Interviewer: The target is a methyltransferase FkbM domain-containing protein from a viral metagenome: MEEIVNKWNTIKSNLKLKHGSFNEEVPEQLMAVRYLTGNEKVLEIGGHFGRNSLIIASITNTLVTLECNKNVFKQLQENIDLNNVNFFIENSALSLRKIVQKEEGGVTVPYEQYSDKNFIEVNSITLSELKAKYPIDFDTLVLDCEAAFYYILIDMPEILNGINLIIMENDYLNISEKIYVDTVLKENGFYRDYVEAGGWQPCYDFFYEVWKRN

The starting minibinder is: AELVPFPGDPRRAVLTPRNPDGRQQGALLHLDADGRVVKVEPYDLSDDPDDAFLDEEALWALARAHRKGPVEVNFEPGQTREERIAAVERAAR

Modelled complex:
Amino acid sequence: MEEIVNKWNTIKSNLKLKHGSFNEEVPEQLMAVRYLTGNEKVLEIGGHFGRNSLIIASITNTLVTLECNKNVFKQLQENIDLNNVNFFIENSALSLRKIVQKEEGGVTVPYEQYSDKNFIEVNSITLSELKAKYPIDFDTLVLDCEAAFYYILIDMPEILNGINLIIMENDYLNISEKIYVDTVLKENGFYRDYVEAGGWQPCYDFFYEVWKRN
Amino acid sequence: AELVPFPGDPRRAVLTPRNPDGRQQGALLHLDADGRVVKVEPYDLSDDPDDAFLDEEALWALARAHRKGPVEVNFEPGQTREERIAAVERAAR
Repeated sequence: MEEIVNKWNTIKSNLKLKHGSFNEEVPEQLMAVRYLTGNEKVLEIGGHFGRNSLIIASITNTLVTLECNKNVFKQLQENIDLNNVNFFIENSALSLRKIVQKEEGGVTVPYEQYSDKNFIEVNSITLSELKAKYPIDFDTLVLDCEAAFYYILIDMPEILNGINLIIMENDYLNISEKIYVDTVLKENGFYRDYVEAGGWQPCYDFFYEVWKRN
Repeated sequence: AELVPFPGDPRRAVLTPRNPDGRQQGALLHLDADGRVVKVEPYDLSDDPDDAFLDEEALWALARAHRKGPVEVNFEPGQTREERIAAVERAAR
């Protein structure tokens, strides 16, 4: 614990933020420091302002970060520009479906449920398109994606091919989504190596998790 | 409690009982071709079955009650296994 916090403090002391603070969302940053060794090829889904993206990029050499919200993506880019780091950012949602989102962000729904013109179109990229654009054999997932992982597993279960480490925030609205995700992960040989309470219900007791397989 | 189909598999469903302290528990249900429950797998994130809020027998009672229609049951902290099963059975009548 003390070694992990010391490493985290050292890393963030070399980083700058225009938007957000490293004192927010600390558990996911500490999970990255704890579990990343430096050789991982990381796909991050839900980069937000890039707080965790900058931590990850300070540890490992290969990162692709997705952030679908156009306004938040600009803030992510501005935070990257303050730092001497190098990783790819993608302004798309990972999905087989057309997705719309409220202009301010937050609630994301399939296009077919769209009934209000206040939603904006969000760029979507399929897993096949993502791998064609970034020809990287990802081995690690970092997930902070507004419950989207449930739908990704349903639509694109091949996302797990080659993955042996998953660092996730369990922000599902219904515990049944979490049970589905866990069942699929266990069927694919993953086990939970870390759990920490936080965030909000229904997944408060297991909000921050790390899953591994050999 | 809520009963939700398992995506992509009509022979499974998820049962999500509520507990009085906010701790989330579920069960993976296995169904035969007629929709009857043939297996109940308690699902608790602690990985310790002795920490489960509802044991397998109570989960079976809840699963059977849900086949008759939606069931609402309020559990109290400190209830015994027998008390929880009885509460489910009363609510299912």

Designer: Every structure and binding outcome we discuss is a computational prediction, not a measurement.

Interviewer: The binder's Phe6 rests against the target's Tyr180 and Thr183. How would you describe the impact of asparagine in its place?

Designer: Strongly negative, most likely. No reliable complex is predicted, which suggests a small polar amide cannot replace the ring's packing.

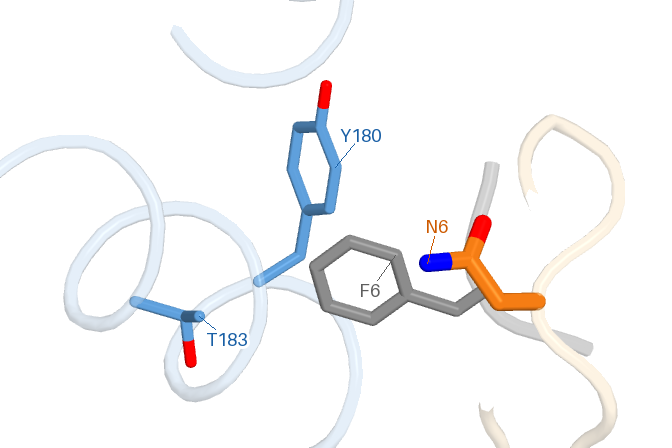
Asparagine (orange) in place of Phe6 (gray), with target Tyr180 and Thr183 (blue). Only one of the repeated predictions is pictured each time, with dashes for its possible hydrogen bonds; the discussion ignores those that don't recur across predictions.

Interviewer: Next come glutamine in place of Pro7, methionine in place of Tyr43 and alanine in place of Leu45. On the target, Pro7 touches Tyr150, Ile154 and Tyr180, Tyr43 touches Ile179 and hydrogen-bonds to Asp182, and Leu45 meets Phe206. Before I order this, does it hurt?

Designer: Yes, predicted binding suffers badly, with no dependable docking. Lost nonpolar packing is plausible, but no single change can be blamed.

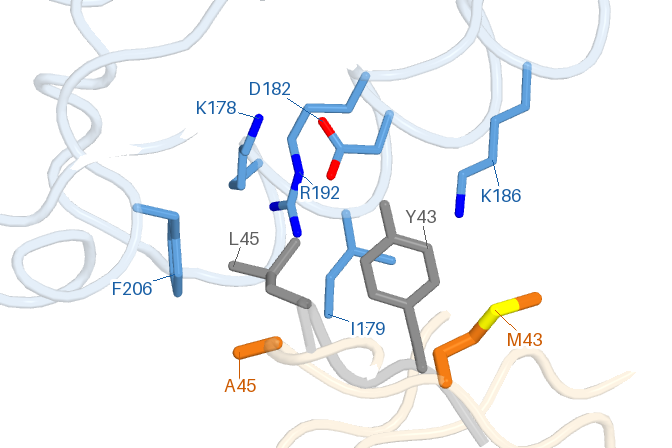
Alanine at 45 and methionine at 43, with target Ile179, Asp182 and Phe206.

Interviewer: True or false: glutamate in place of that same Tyr43, with phenylalanine in place of Leu45, would cost binding.

Designer: False; predicted binding is about the same, so the start remains the incumbent, our best design so far. Glu43 pairs with the target's Lys186 but sits near its like-charged Asp182, while Phe45 covers target Ile175, Lys178, Ile179 and Phe206. Gains and losses may cancel.

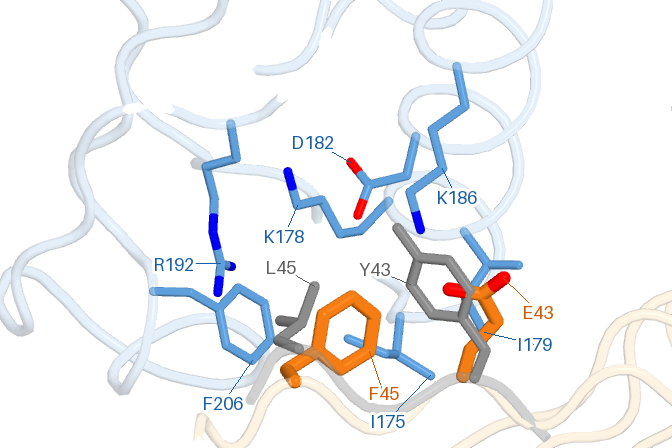
Phenylalanine at 45 and glutamate at 43, with target Asp182, Lys186 and Phe206.

Interviewer: Does phenylalanine in place of Leu45 strengthen the hold when paired with proline in place of Asp44, which has no lasting contact?

Designer: Yes, modelled binding strengthens, and both carry forward. Phe45 now lies against target Asp182 and Lys186, Tyr43 reaches target Phe206, and Arg23 pairs with target Asp205. Pro44 makes no lasting contact but may stiffen the loop.

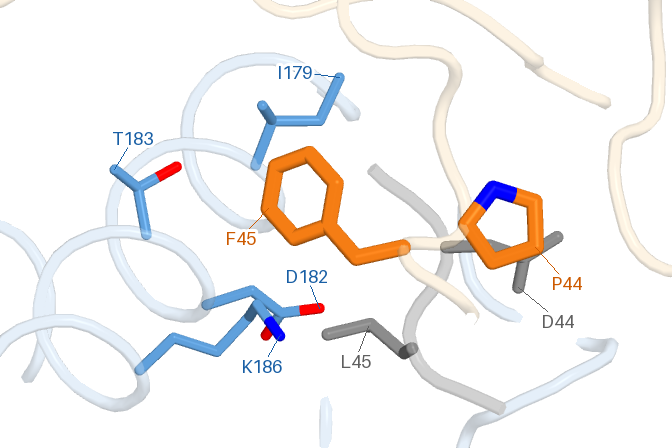
Phenylalanine at 45 and proline at 44, with target Asp182 and Lys186.

Interviewer: What is the impact of glycine in place of Val4, with tyrosines in place of Arg12 and the new Phe45? Val4 touches target Ser176, and Arg12 forms a salt bridge with target Glu187.

Designer: Very negative, most likely. No convincing complex emerges. Losing the bridge or loosening a strand with glycine could each contribute.

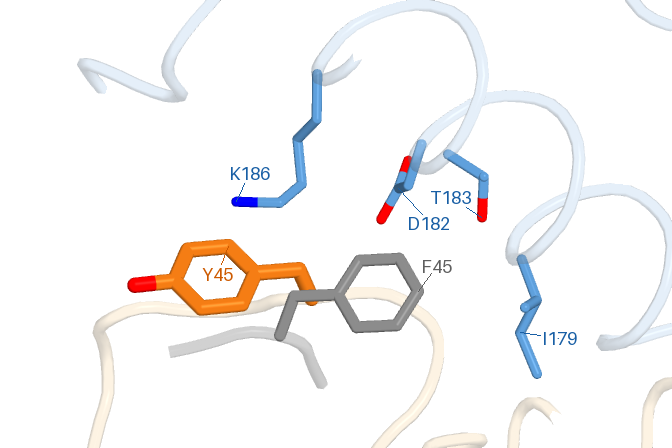
Tyrosine in place of Phe45, with target Asp182 and Lys186.

Interviewer: Val14 touches target Ser176 and Ile179, and Gln24 touches target Ile175 and Pro202. Before I order isoleucine in place of Val14 and glutamate in place of Gln24, do they hurt?

Designer: No, they are predicted to help, and both stay. Ile14 adds target Tyr180, while Glu24 keeps the same neighbours. The extra methyl group may fill a hydrophobic gap, though this step doesn't isolate it.

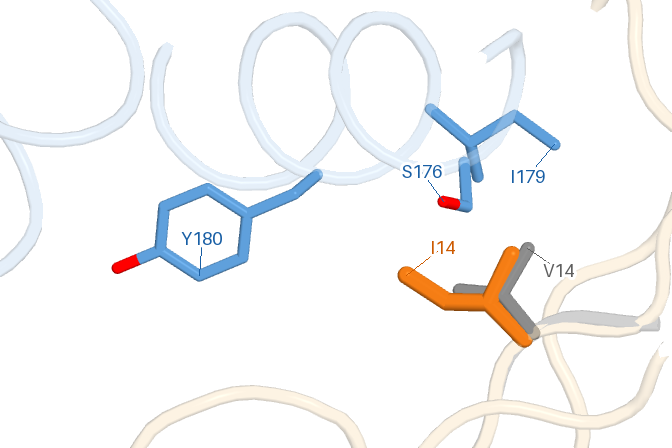
Isoleucine in place of Val14, with target Ser176, Ile179 and Tyr180.

Interviewer: True or false: tryptophan in place of the bridging Arg12, plus phenylalanine in place of Leu28, which grazes target Thr183, would cost binding.

Designer: True, the predicted loss is large, and the binder finds no trustworthy placement. The missing charge or the added bulk could be responsible.

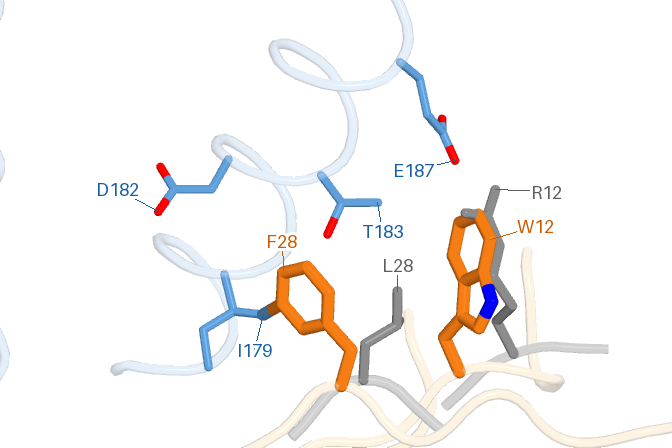
Tryptophan at 12 and phenylalanine at 28, with target Thr183 and Glu187.

Interviewer: Take phenylalanine in place of Pro7, histidine in place of Arg12 and isoleucine in place of Thr16, which touches target Ile175 and Ser176. Do they strengthen the hold?

Designer: No, computed binding gets much weaker, without a credible arrangement. Every Arg12 replacement so far fares this way, hinting that its bridge matters, but each comes with other changes.

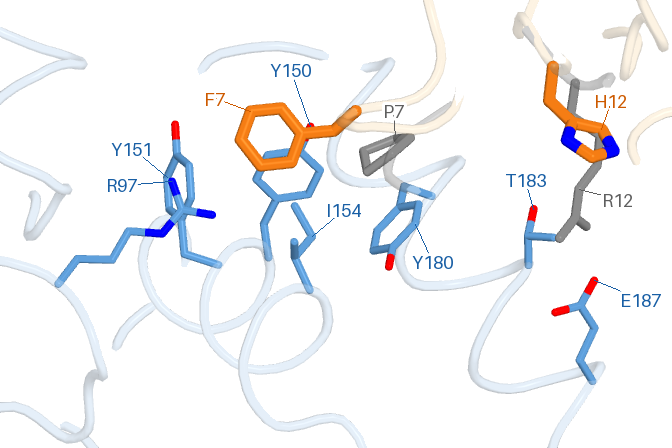
Phenylalanine at 7 and histidine at 12, with target Tyr150, Tyr180 and Glu187.

Interviewer: How would you describe arginine in place of Glu2, glutamate in place of Ser46 and threonine in place of Asp55? None of the originals consistently touches the target.

Designer: Positive, most likely, and all three join the incumbent. Glu46 forms a salt bridge with target Arg192, perhaps outweighing repulsion from target Asp182. Arg2 only brushes target Asn174, and Thr55 stays clear. Pro44 also gains target Phe206, and Tyr43 a hydrogen bond to target Lys178, so credit is uncertain.

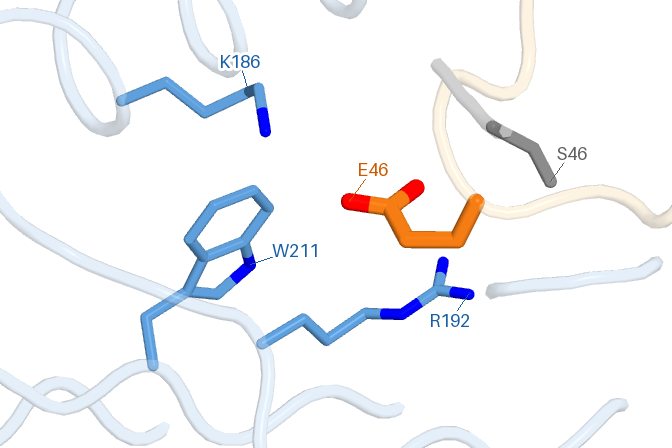
Glutamate in place of Ser46, with target Lys186, Arg192 and Trp211.

Interviewer: Tyr43 now contacts target Ile175, Lys178, Ile179, Asp182 and Phe206, and Phe45 still meets target Asp182 and Lys186. Would ordering glutamine in place of Tyr43 and tyrosine in place of Phe45 hurt?

Designer: Yes, expected binding suffers greatly. Gln43 keeps only target Ile179, and Tyr45 disengages. The loop probably loses much of its aromatic packing.

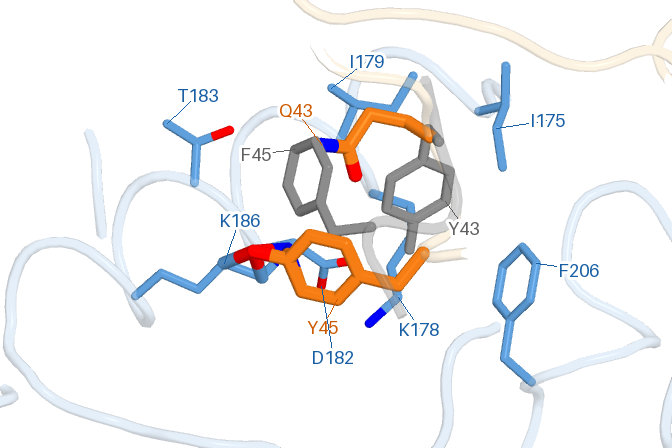
Glutamine at 43 and tyrosine at 45, with target Ile179, Asp182 and Phe206.

Interviewer: True or false: methionine in place of Asp51 and glutamine in place of Trp60, both outside the interface, would cost binding.

Designer: True, much is lost in the prediction. Neither new residue engages the target, yet Val4 and Tyr43 lose contacts. The interface doesn't explain why.

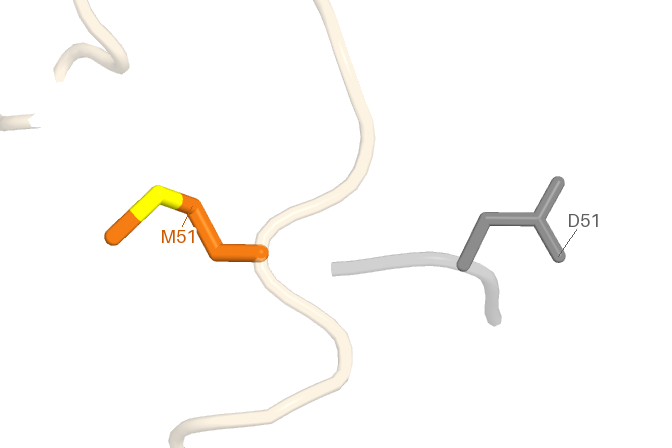
Methionine in place of Asp51, with no target residue nearby.

Interviewer: Does alanine in place of the well-connected Tyr43 strengthen the hold, alongside arginine in place of Lys39 and leucine in place of Arg84, which lack regular contacts?

Designer: No, modelled binding gets far weaker. Ala43 retains only target Ile179, and the other two remain unengaged. Asp47 gains a bridge to target Arg192, but I suspect the missing ring counts for more.

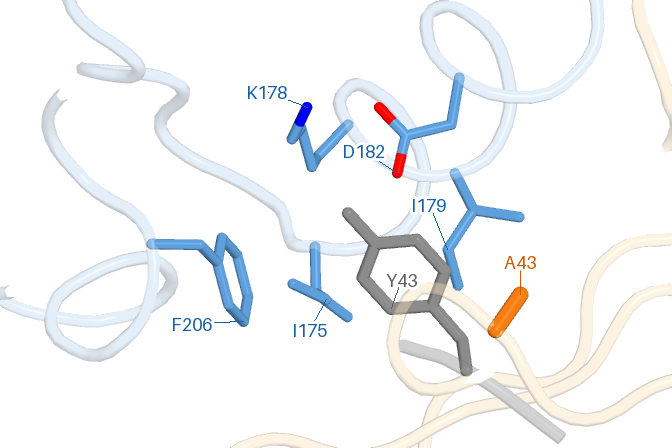
Alanine in place of Tyr43, with target Ile175, Ile179, Asp182 and Phe206.

Interviewer: What is the impact of leucine in place of His66, a helix residue with no persistent target contact?

Designer: Positive, most likely, and it is kept. Leu66 also stays off the target. Pro17 gains target Ile175, while Thr16 and Glu24 loosen their contacts. That doesn't explain the gain, which may come through the binder's own fold.

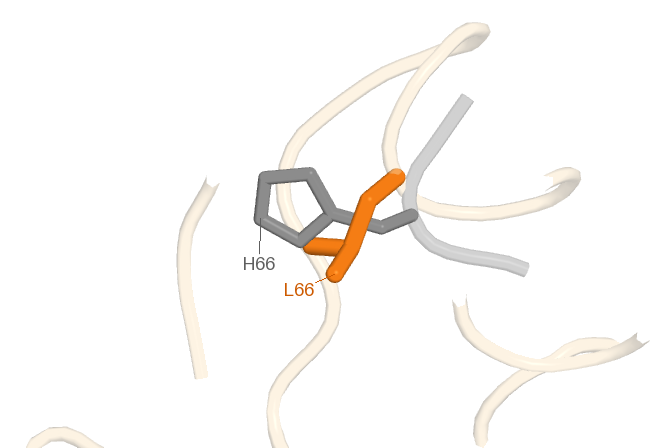
Leucine in place of His66, with no target residue nearby.

Interviewer: Pro20 just skims target Gln201 and Pro202. Before I order alanine in its place, does that hurt?

Designer: Yes, predicted binding suffers. Ala20 loses even those light contacts, and proline's rigidity may help shape this loop.

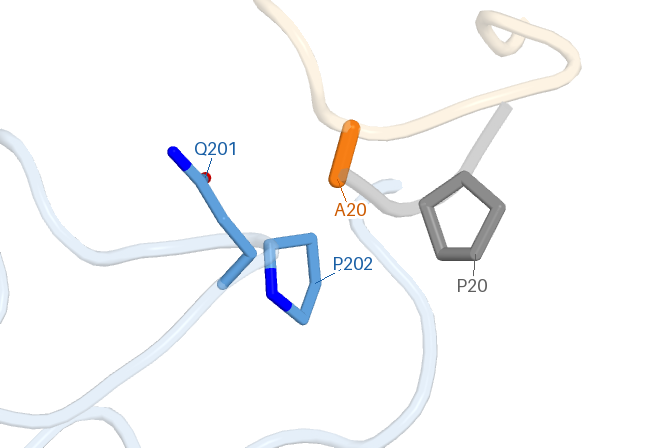
Alanine in place of Pro20, with target Gln201 and Pro202.

Interviewer: True or false: serines in place of Thr16, now only grazing target Ile175 and Ser176, and of the noncontacting Ala52 would cost binding.

Designer: True, and the computed loss is large. Ser16 hydrogen-bonds to the backbone of target Ser176, and Ser52 stays clear. However, Tyr43 loses target Ile175 and Glu46 its packing against target Arg192, which may outweigh the new bond.

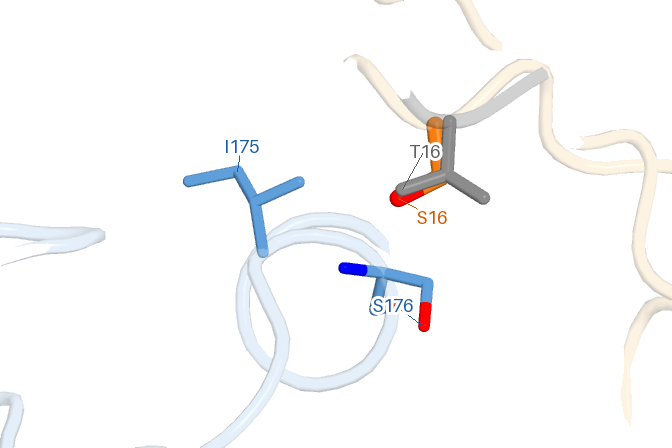
Serine in place of Thr16, with target Ile175 and Ser176.

Interviewer: Does the hold strengthen with aspartate in place of Pro7, isoleucine in place of Leu28 and tyrosine in place of Phe45? Their existing contacts are as before.

Designer: No, predicted binding gets much weaker. Ile28 settles against target Ile179 and Thr183, but Asp7 loses target Tyr150 and Tyr45 again disengages. A charge probably suits that hydrophobic patch poorly, though the changes aren't separated.

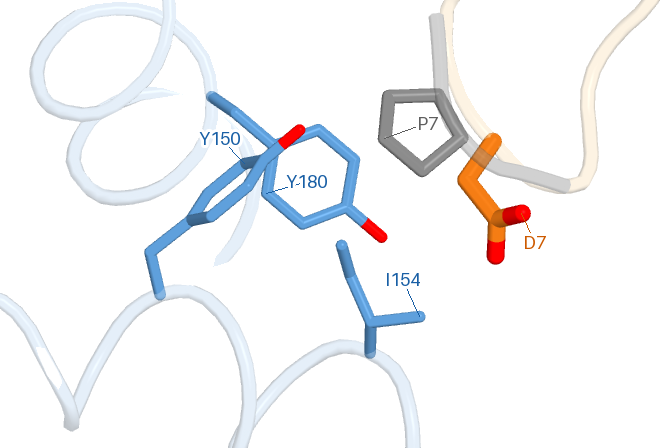
Aspartate in place of Pro7, with target Tyr150, Ile154 and Tyr180.

Interviewer: How would you describe isoleucine in place of Leu28 again, with alanine in place of Asp21, which brushes target Gln201, and leucine in place of Glu46, the partner of target Arg192?

Designer: Strongly negative, most likely. Ala21 loses contact, Ile28 and Leu46 only graze the target, and both Tyr43 and Phe45 shift their packing. Losing the salt bridge may unsettle that loop.

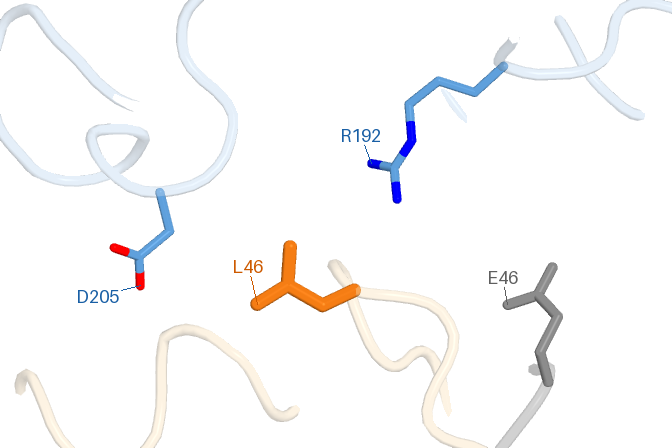
Leucine in place of Glu46, with target Arg192 and Asp205.

Interviewer: Tyr43 touches target Ile175, Ile179 and Phe206 and hydrogen-bonds to target Asp182. Before I order alanine in its place, alone, does it hurt?

Designer: Yes, expected binding suffers severely. Ala43 reaches only target Ile179, and Glu46 no longer lies against target Arg192. This isolates position 43, where alanine is apparently too small to span the surface.

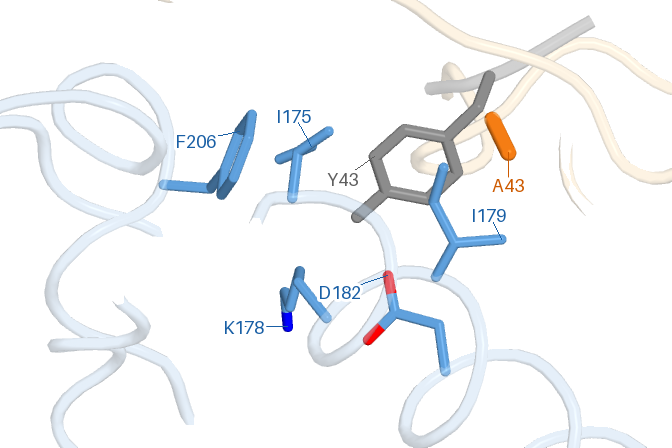
Alanine in place of Tyr43, with target Ile175, Ile179, Asp182 and Phe206.

Interviewer: Which design comes out best?

Designer: The incumbent carrying Arg2, Ile14, Glu24, Pro44, Phe45, Glu46, Thr55 and Leu66. It has a confidently modelled interface and is predicted to bind far better than the start: ARLVPFPGDPRRAILTPRNPDGREQGALLHLDADGRVVKVEPYPFEDDPDDAFLTEEALWALARALRKGPVEVNFEPGQTREERIAAVERAAR

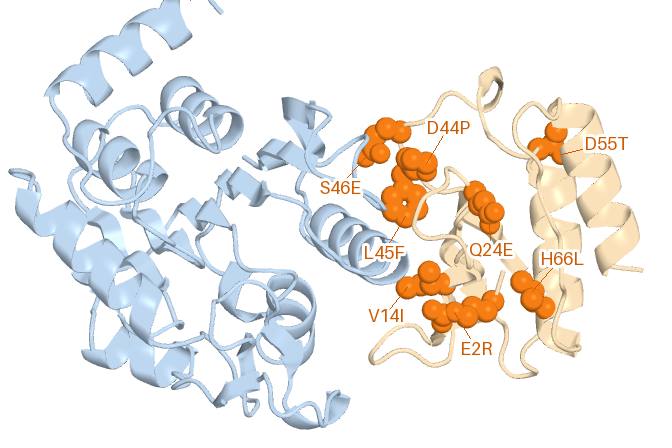
The whole complex, with the target pale blue, the binder pale orange and changed side chains as orange spheres.

Interviewer: What does this target want from a binder?

Designer: The predictions favor nonpolar cover along the target helix from Ile175 to Glu187. Around target Tyr180, that means an aromatic ring at binder position 6, proline at 7 and probably isoleucine at 14. They favor tyrosine at 43, spanning target Ile175, Ile179 and Phe206 and hydrogen-bonding to its Asp182, followed by proline and phenylalanine. Complementary charges complete the site: binder Arg12 with target Glu187, and binder Glu46 with target Arg192.

They disfavor asparagine at 6 and alanine at 20 or 43, each seen alone. From combined changes, they also caution against tyrosine at 45, replacing Pro7 or removing either salt bridge. Even positions away from the interface can move predicted binding in either direction.